# A nanobody against the UPF0102 protein KGQ79_01035

The target was the UPF0102 protein KGQ79_01035, from Pseudomonadota: MANSAYPHIAPRGNPIAPARAGKAKRRQAETLGRRAEDEVAALLRGKGYRILAVRLKTGGGEIDIVAADRQCLVFVEVKARPSFSEAAYAVSARQQARLIQSASIALAQNESWARPDIRFDVALVTAGGIQFIENAICIN

The starting binder was this nanobody, numbered sequentially along its chain: EVQLVESGGGLVQAGGSLRLSCVASGINVDLLFMAWYRQPPGNERDWVATILSDYAYYADSVKGRFTVSRDNAKNTLYLQMNSLEPEDTATYYCWDIIRRIWGQGTLVTVSS

Modelled complex:
């Protein structure tokens, strides 16, 4: 099971009936963003992970999803992009540093989350579905 | 291009102690997210300990006997191993969790 088992799940959002076009579009985009994280969490549950937190705020920053199975604690960055590309899932050095620090704080405050292995993944959400990129913050 | 080099292994009597070192070179690394693994002769690699910044945790088999620590000024990760048992005989590896890089390994042999 090296790659994602769910590469073809497409967002199924219906347009929200607009009160005004510009404001309705912004609210629809915000709703789809939150839905993207919820859909990623659901896919992770289907892969056998327990979801420990969603949009976890720490003193070092926010972590989109914290998940674990018996062997691995996984920190997931959710990226919503128009299409798939290597640039779409790239995590800048600054973003990597913040995520790493946030993960350290999160684990220190939640010692029961400890697992033998730790991973930093990206879930890339596009119109074509959700793709998981394992260990994505180590890719240059 | 980070390289990890372990040292400090050797032959020790049961009940003895050793301190292993893992020195990072190439790029200035902080070693914040590191682990120790070991591979007993003829067996798979087993997890030993993990350190995340200042928080460390251990496999049940070594808890209370092994301590992981870090010296950032020397770019060095340590594994202090006390009360060694013959079952601790293995090649010990450091692991960089973020970069997914193994060190070369250092052999520890614990004789009865």
């Amino acid at each position: 099971m090296a790659n994602s088992a769910y590469p073809h799940i497409a967002p199924r959002g219906n347009p929200i009936a607009p009160a005004r076009a510009g404001k309705a579009k912004r609210r629809q985009a915000e709703t789809l963003g939150r839905r993207a994280e919820d859909e990623v969490a659901a896919l992770l549950r289907g892969k056998g992970y327990r979801i420990l937190a969603v949009r976890l705020k720490t003193g070092g920053g926010e972590i989109d999803i914290v998940a674990a199975d018996r062997q691995c604690l996984v920190f997931v960055e959710v990226k919503a992009r128009p299409s798939f590309s290597e640039a779409a899932y790239a995590v800048s050095a600054r973003q990597q540093a913040r995520l790493i620090q946030s993960a350290s704080i999160a684990l220190a405050q939640n010692e029961s989350w400890a697992r033998p292995d730790i991973r930093f993944d990206v879930a890339l959400v596009t119109a074509g579905g959700i793709q998981f990129i394992e260990n994505a913050i180590c890719i240059n | 291009e980070v390289q990890l080099v372990e040292s400090g292994g050797g032959l020790v009597q049961a009940g003895g102690s050793l301190r292993l070192s893992c020195v990072a070179s190439g790029i200035n690394v902080d070693l914040l997210f590191m682990a120790w693994y070991r591979q007993p002769p003829g067996n798979e690699r087993d997890w030993v300990a993990t350190i995340l910044s200042d928080y460390a945790y251990y496999a049940d088999s070594v808890k209370g006997r092994f301590t992981v620590s870090r010296d950032n000024a020397k770019n060095t990760l340590y594994l202090q191993m006390n009360s060694l048992e013959p079952e601790d005989t293995a090649t010990y590896y450091c692991w960089d969790i973020i970069r997914r890089i193994w060190g070369q390994g250092t052999l520890v042999t614990v004789s009865s």

The site combined a target helix carrying Ile100, Ser104 and Leu107, a loop through Ala114, Arg115 and Pro116, and a strand from Asp117 to Phe120, with Asn135 nearby. The binder's CDR2 lay along the helix and loop, CDR3 met the strand, and CDR1 touched both helix and strand.

All structures and binding outcomes here were computed, with no affinity measurements behind them. Each round altered the best design so far, the incumbent, and was judged against it. Swapped residues are always the binder's, and their contacts are the target's.

## CDR2 along the helix and loop

Round 1 swapped Ser53 to Val, and predicted binding was stronger. Serine had only grazed the target's Ser104, whereas valine packed against it. The branched, nonpolar side chain probably fitted the helix surface more closely. This design became the incumbent.

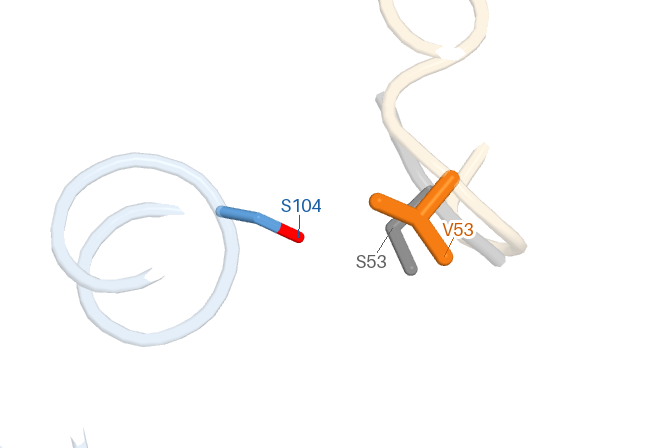
Ser53 to Val beside the target's Ser104, with the old side chain gray, the new one orange and the target's residues blue. These views use one predicted model apiece and draw its polar contacts as dashes; a bond that most other predictions lack is treated as absent in the text.

Round 2 tried Tyr57 to Met and gave a poorer predicted binder. Tyrosine had rested on Leu107, Ala114 and Arg115 while hydrogen bonding to the Arg115 backbone. Methionine still met Ala114 and Arg115, but losing Leu107 and the hydrogen bond probably loosened its hold.

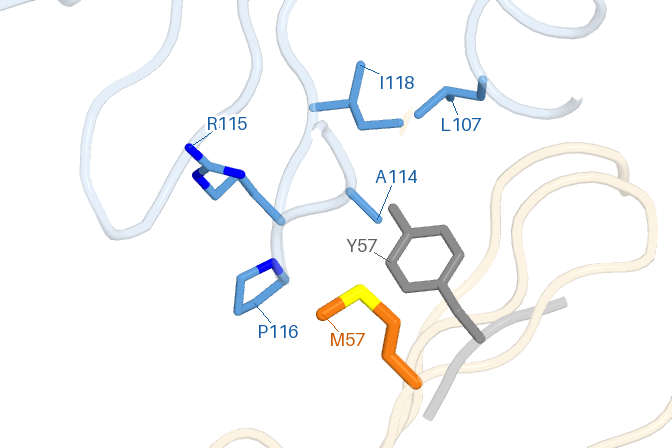
Tyr57 to Met among the target's Leu107, Ala114, Arg115 and Ile118.

With Tyr55 to Thr in round 3, predicted binding was much weaker. The ring had covered Leu107, Ala108 and Glu111, while threonine merely brushed Ser104 and Ala108, apparently too small to cover that patch. The binder's Tyr57 also lost its hold on Arg115, although its Tyr37 gained a hydrogen bond to the Pro116 backbone.

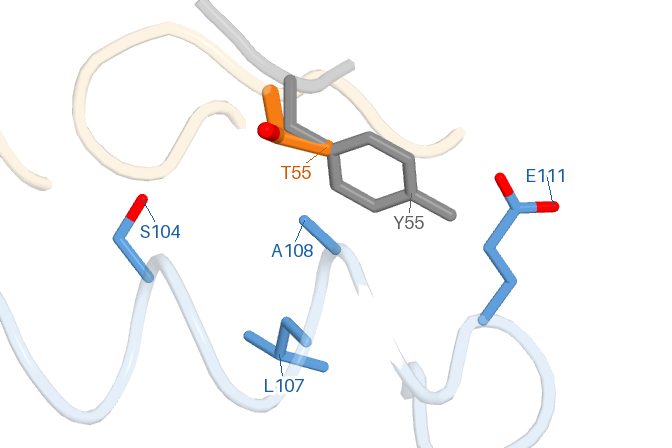
Tyr55 to Thr beside the target's Ser104, Leu107, Ala108 and Glu111.

Round 4, Tyr57 to Phe, was predicted to bind far more weakly. No reliable binding pose emerged, so the new contacts were unknown. Phenylalanine lacks only the hydroxyl, which suggested that tyrosine's hydrogen bond to the Arg115 backbone mattered.

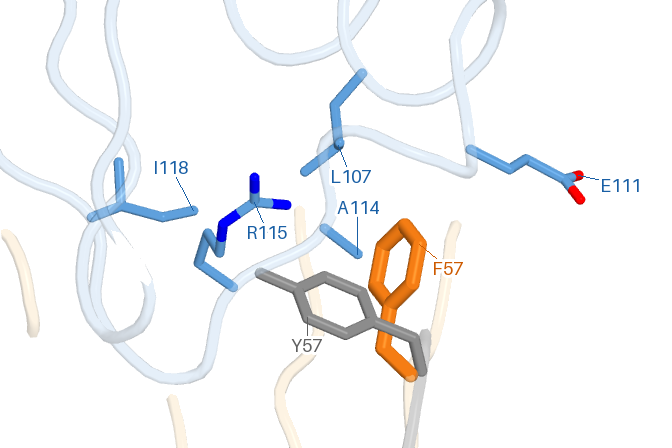
Tyr57 to Phe, overlaid on the earlier pose, near the target's Leu107, Ala114 and Arg115.

Round 5 combined Leu52 to Arg with Tyr55 to Phe, making a much poorer predicted binder. Leucine had sat against the nonpolar Leu107 and Ile118, and tyrosine against the helix, but the variant could not be placed with confidence. Burying a charge there could be costly, though neither swap was tested alone.

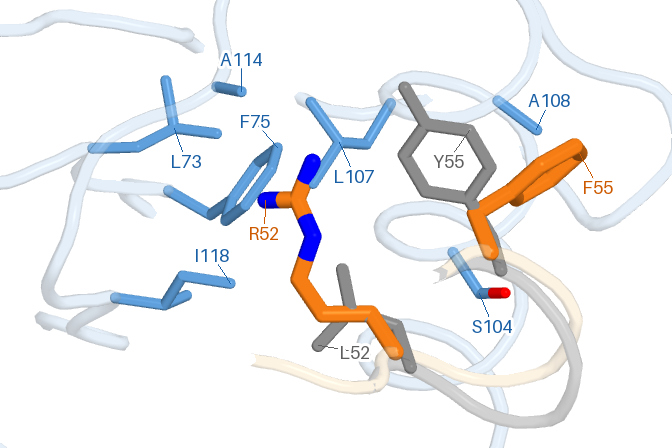
Leu52 to Arg and Tyr55 to Phe, overlaid on the earlier pose, near the target's Ser104, Leu107, Ala108 and Ile118.

In round 6, Tyr55 to Met left predicted binding far weaker. The pose was again uncertain, with no dependable replacement for the contacts to Leu107, Ala108 and Glu111. Methionine may have been too flexible to hold that surface. Val53 remained the only swap carried forward.

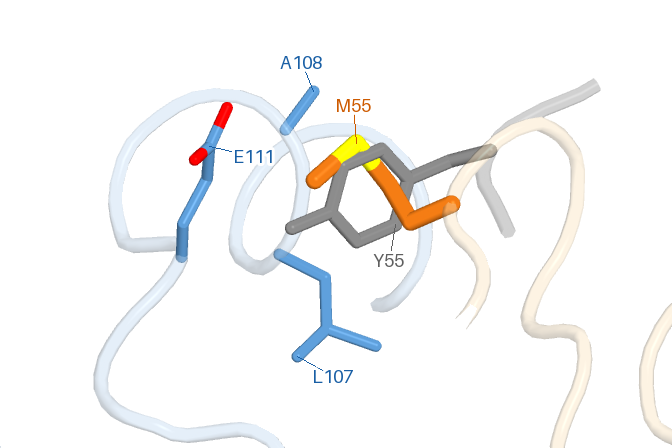
Tyr55 to Met near the target's Leu107, Ala108 and Glu111.

## CDR3 at the strand

Round 7 paired Ile97 to Arg with Arg100 to Glu, and the result was predicted to bind much more tightly. Ile97 had simply leaned on Ile118, while Arg100 made a salt bridge to Asp117 and a hydrogen bond to the Ile118 backbone. Arg97 took over both polar interactions and added a hydrogen bond to Asn135, leaving Glu100 just skimming Cys138.

The pose shifted too. The binder's Phe33 moved from the target's Ile100 to Ile118, its Leu52 and Val53 picked up Ile100 and Gln101 respectively, and its Ile98 left Phe120. Holding the strand from position 97 may have seated the nanobody better, but the credit belonged to the pair, and both swaps entered the incumbent.

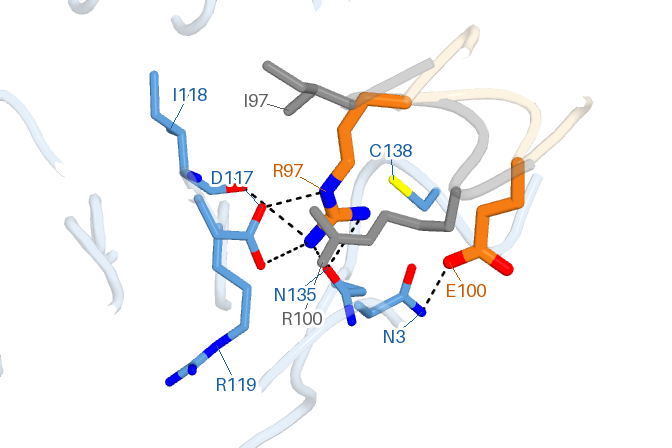
Ile97 to Arg and Arg100 to Glu near the target's Asp117, Ile118, Asn135 and Cys138.

## CDR2 and CDR3 across the site

Round 8 took Tyr57 to Gly, and predicted binding was weaker. Without a side chain, the position lost Ala114, Arg115 and Ile118, along with the hydrogen bond. The binder's Tyr55 also slipped off Ala108 and Glu111, suggesting that one ring helped position the other.

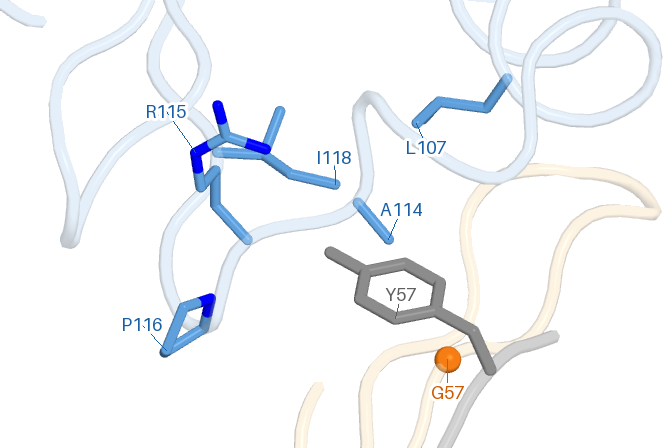
Tyr57 to Gly beside the target's Ala114, Arg115 and Ile118.

Tyr55 to His and Trp95 to Tyr together made round 9 a far poorer predicted binder. Histidine retained Leu107 and Ala108 but not Glu111, and the binder's Arg97 lost its hydrogen bond to Asn135. Position 95 had no consistent target contact before or after. Histidine's polarity or a change within the nanobody could have been responsible.

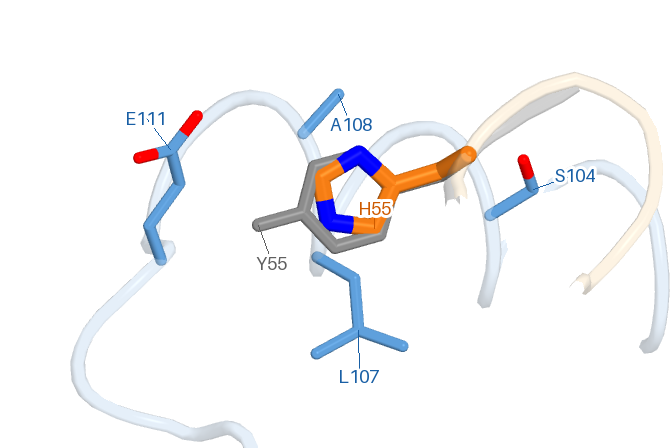
Tyr55 to His beside the target's Leu107, Ala108 and Glu111.

Round 10 brought Leu52 to Tyr and Arg97 to Glu, and predicted binding was much weaker. No trustworthy pose was found. Tyrosine might have crowded the space leucine occupied against the target's Ile100, Ala103 and Ser104, while glutamate might have been repelled by Asp117. The two effects could not be separated.

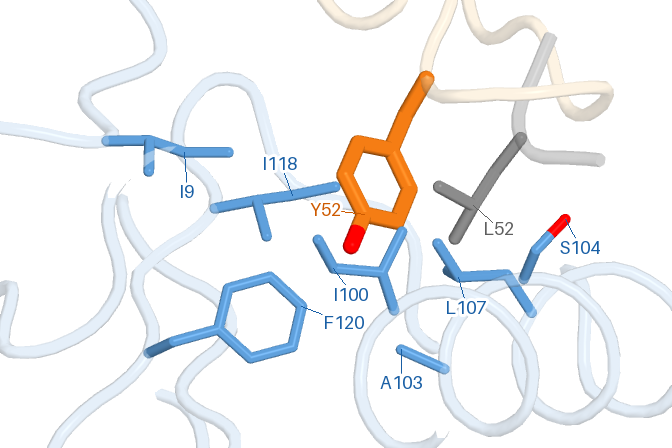
Leu52 to Tyr near the target's Ile100, Ala103, Ser104 and Leu107.

After Tyr57 to Val in round 11, the design was predicted to bind far more weakly. Valine kept only Ala114, losing Ile118 and Arg115 with its hydrogen bond, and the pose shifted so that the binder's Leu52 met Phe120. The contacts did not explain why this cost more than glycine had. The round 7 design stayed the incumbent.

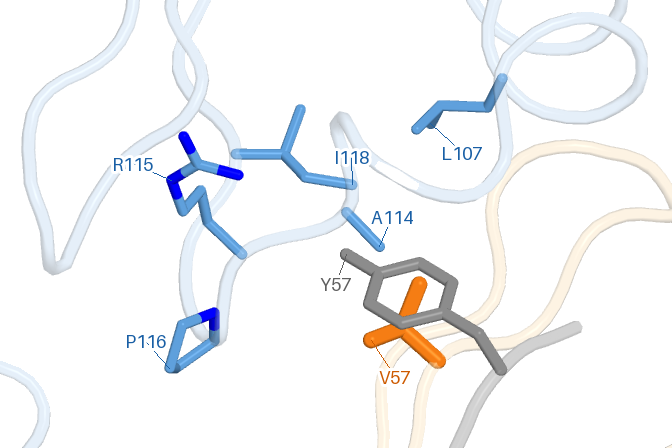
Tyr57 to Val beside the target's Ala114, Arg115 and Ile118.

## CDR1 between helix and strand

Round 12 changed Phe33 to Val and produced a better predicted binder. The ring had lain on Ile118 and Phe120, whereas valine bridged Phe120 and the target's Ile100. The binder's Leu32 now reached Ile100, its Thr50 met Ile118, and its Leu52 traded Ile100 for Leu107. The smaller side chain plausibly let its neighbors settle against the target, and Val33 joined the incumbent.

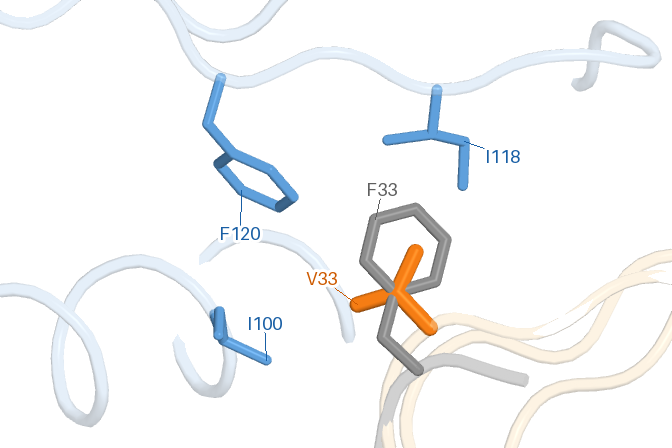
Phe33 to Val against the target's Ile100, Ile118 and Phe120.

## The loop, strand and helix

Round 13 swapped Tyr57 to Leu, giving much weaker predicted binding. Tyrosine had spanned Leu107, Ala114, Arg115 and Ile118, but leucine touched only Ala114, and the binder's Val53 lost Gln101. Like the other replacements here, leucine had no side-chain donor for the Arg115 backbone, a likely shared handicap.

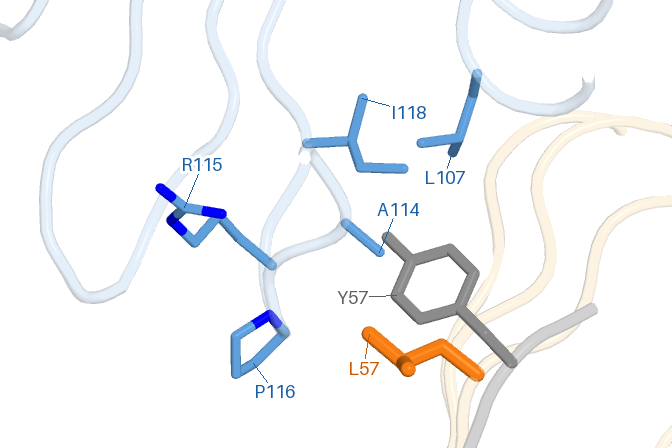
Tyr57 to Leu among the target's Leu107, Ala114, Arg115 and Ile118.

Arg97 to Gln, in round 14, left predicted binding about the same. Glutamine gave up the salt bridge but still lay against Asp117, kept the hydrogen bond to the Ile118 backbone and added one to the Pro116 backbone. In the binder's framework, Trp47 lost its bond to Pro116, while Tyr37 gained bonds to Gln71 and Asp117. Hydrogen bonding apparently could stand in for charge, but the incumbent kept arginine.

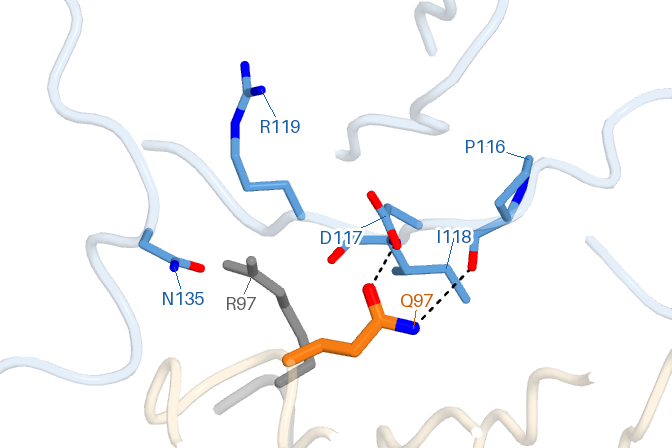
Arg97 to Gln beside the target's Pro116, Asp117 and Ile118.

Round 15 combined Leu32 to Ile with Ile98 to Val, with no clear change in predicted binding. Ile32 kept the target's Ile100 and added Ile139. Val98 gave up Phe120 and Ile137, while its backbone hydrogen bonded to Asn135, and the binder's Leu52 and Val53 lost some helix contacts. Gains and losses may have balanced, and neither swap was kept.

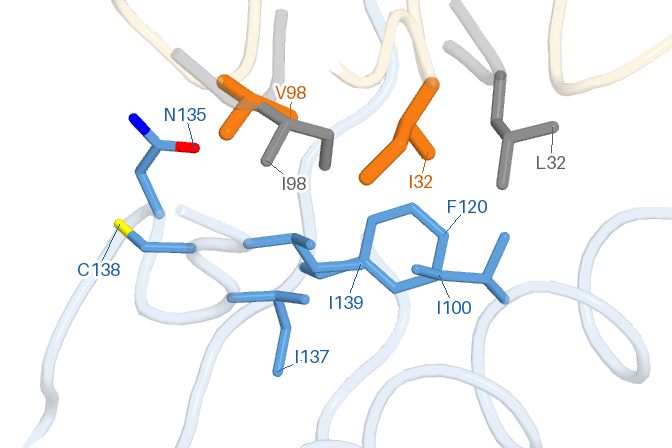
Leu32 to Ile and Ile98 to Val near the target's Ile100, Phe120, Asn135, Ile137 and Ile139.

In round 16, Tyr55 to Ile was predicted to bind about as tightly as the incumbent. Isoleucine held Leu107 and Ala108 without reaching Glu111, and the binder's Leu52 lost a backbone hydrogen bond to Ser104. A ring was therefore not essential. Isoleucine may have offered firmer nonpolar packing than threonine or methionine, although those were tried on an earlier incumbent. Tyr55 stayed.

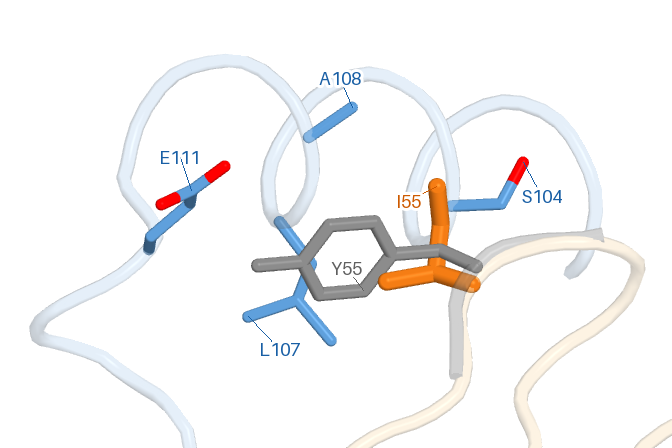
Tyr55 to Ile beside the target's Leu107, Ala108 and Glu111.

## What the target wants from a binder

The best design came from round 12 and carried Phe33 to Val, Ser53 to Val, Ile97 to Arg and Arg100 to Glu. It had a confidently modelled interface and was a far better predicted binder than the start.

Its sequence was: EVQLVESGGGLVQAGGSLRLSCVASGINVDLLVMAWYRQPPGNERDWVATILVDYAYYADSVKGRFTVSRDNAKNTLYLQMNSLEPEDTATYYCWDRIREIWGQGTLVTVSS

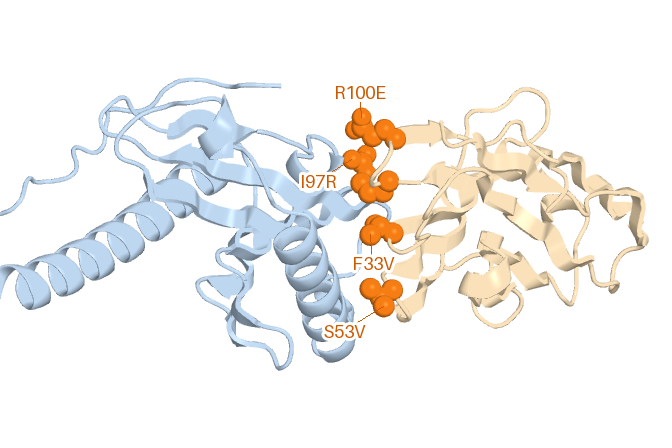
The whole final complex, with the target pale blue, the binder pale orange and the side chains that differ from the start as orange spheres.

Along the target's helix and toward its Phe120, the predictions favored compact nonpolar side chains: valine at binder positions 33 and 53, alongside the retained Leu52. Position 55 needed to cover the target's Leu107 and Ala108, and either tyrosine or isoleucine served.

At the target's loop and strand, they favored hydrogen bonds to exposed backbone. The binder's Tyr57 combined broad packing with a bond to Arg115, and no replacement matched it. Binder position 97 suited a long polar donor reaching Ile118, either arginine or glutamine, with glutamate at binder position 100.

The predictions argued against replacing the binder's Tyr57, even with phenylalanine, and against threonine or methionine at 55. They also cast doubt on arginine or tyrosine at 52, histidine or phenylalanine at 55, tyrosine at 95 and glutamate at 97, though each of those was tried only alongside another swap.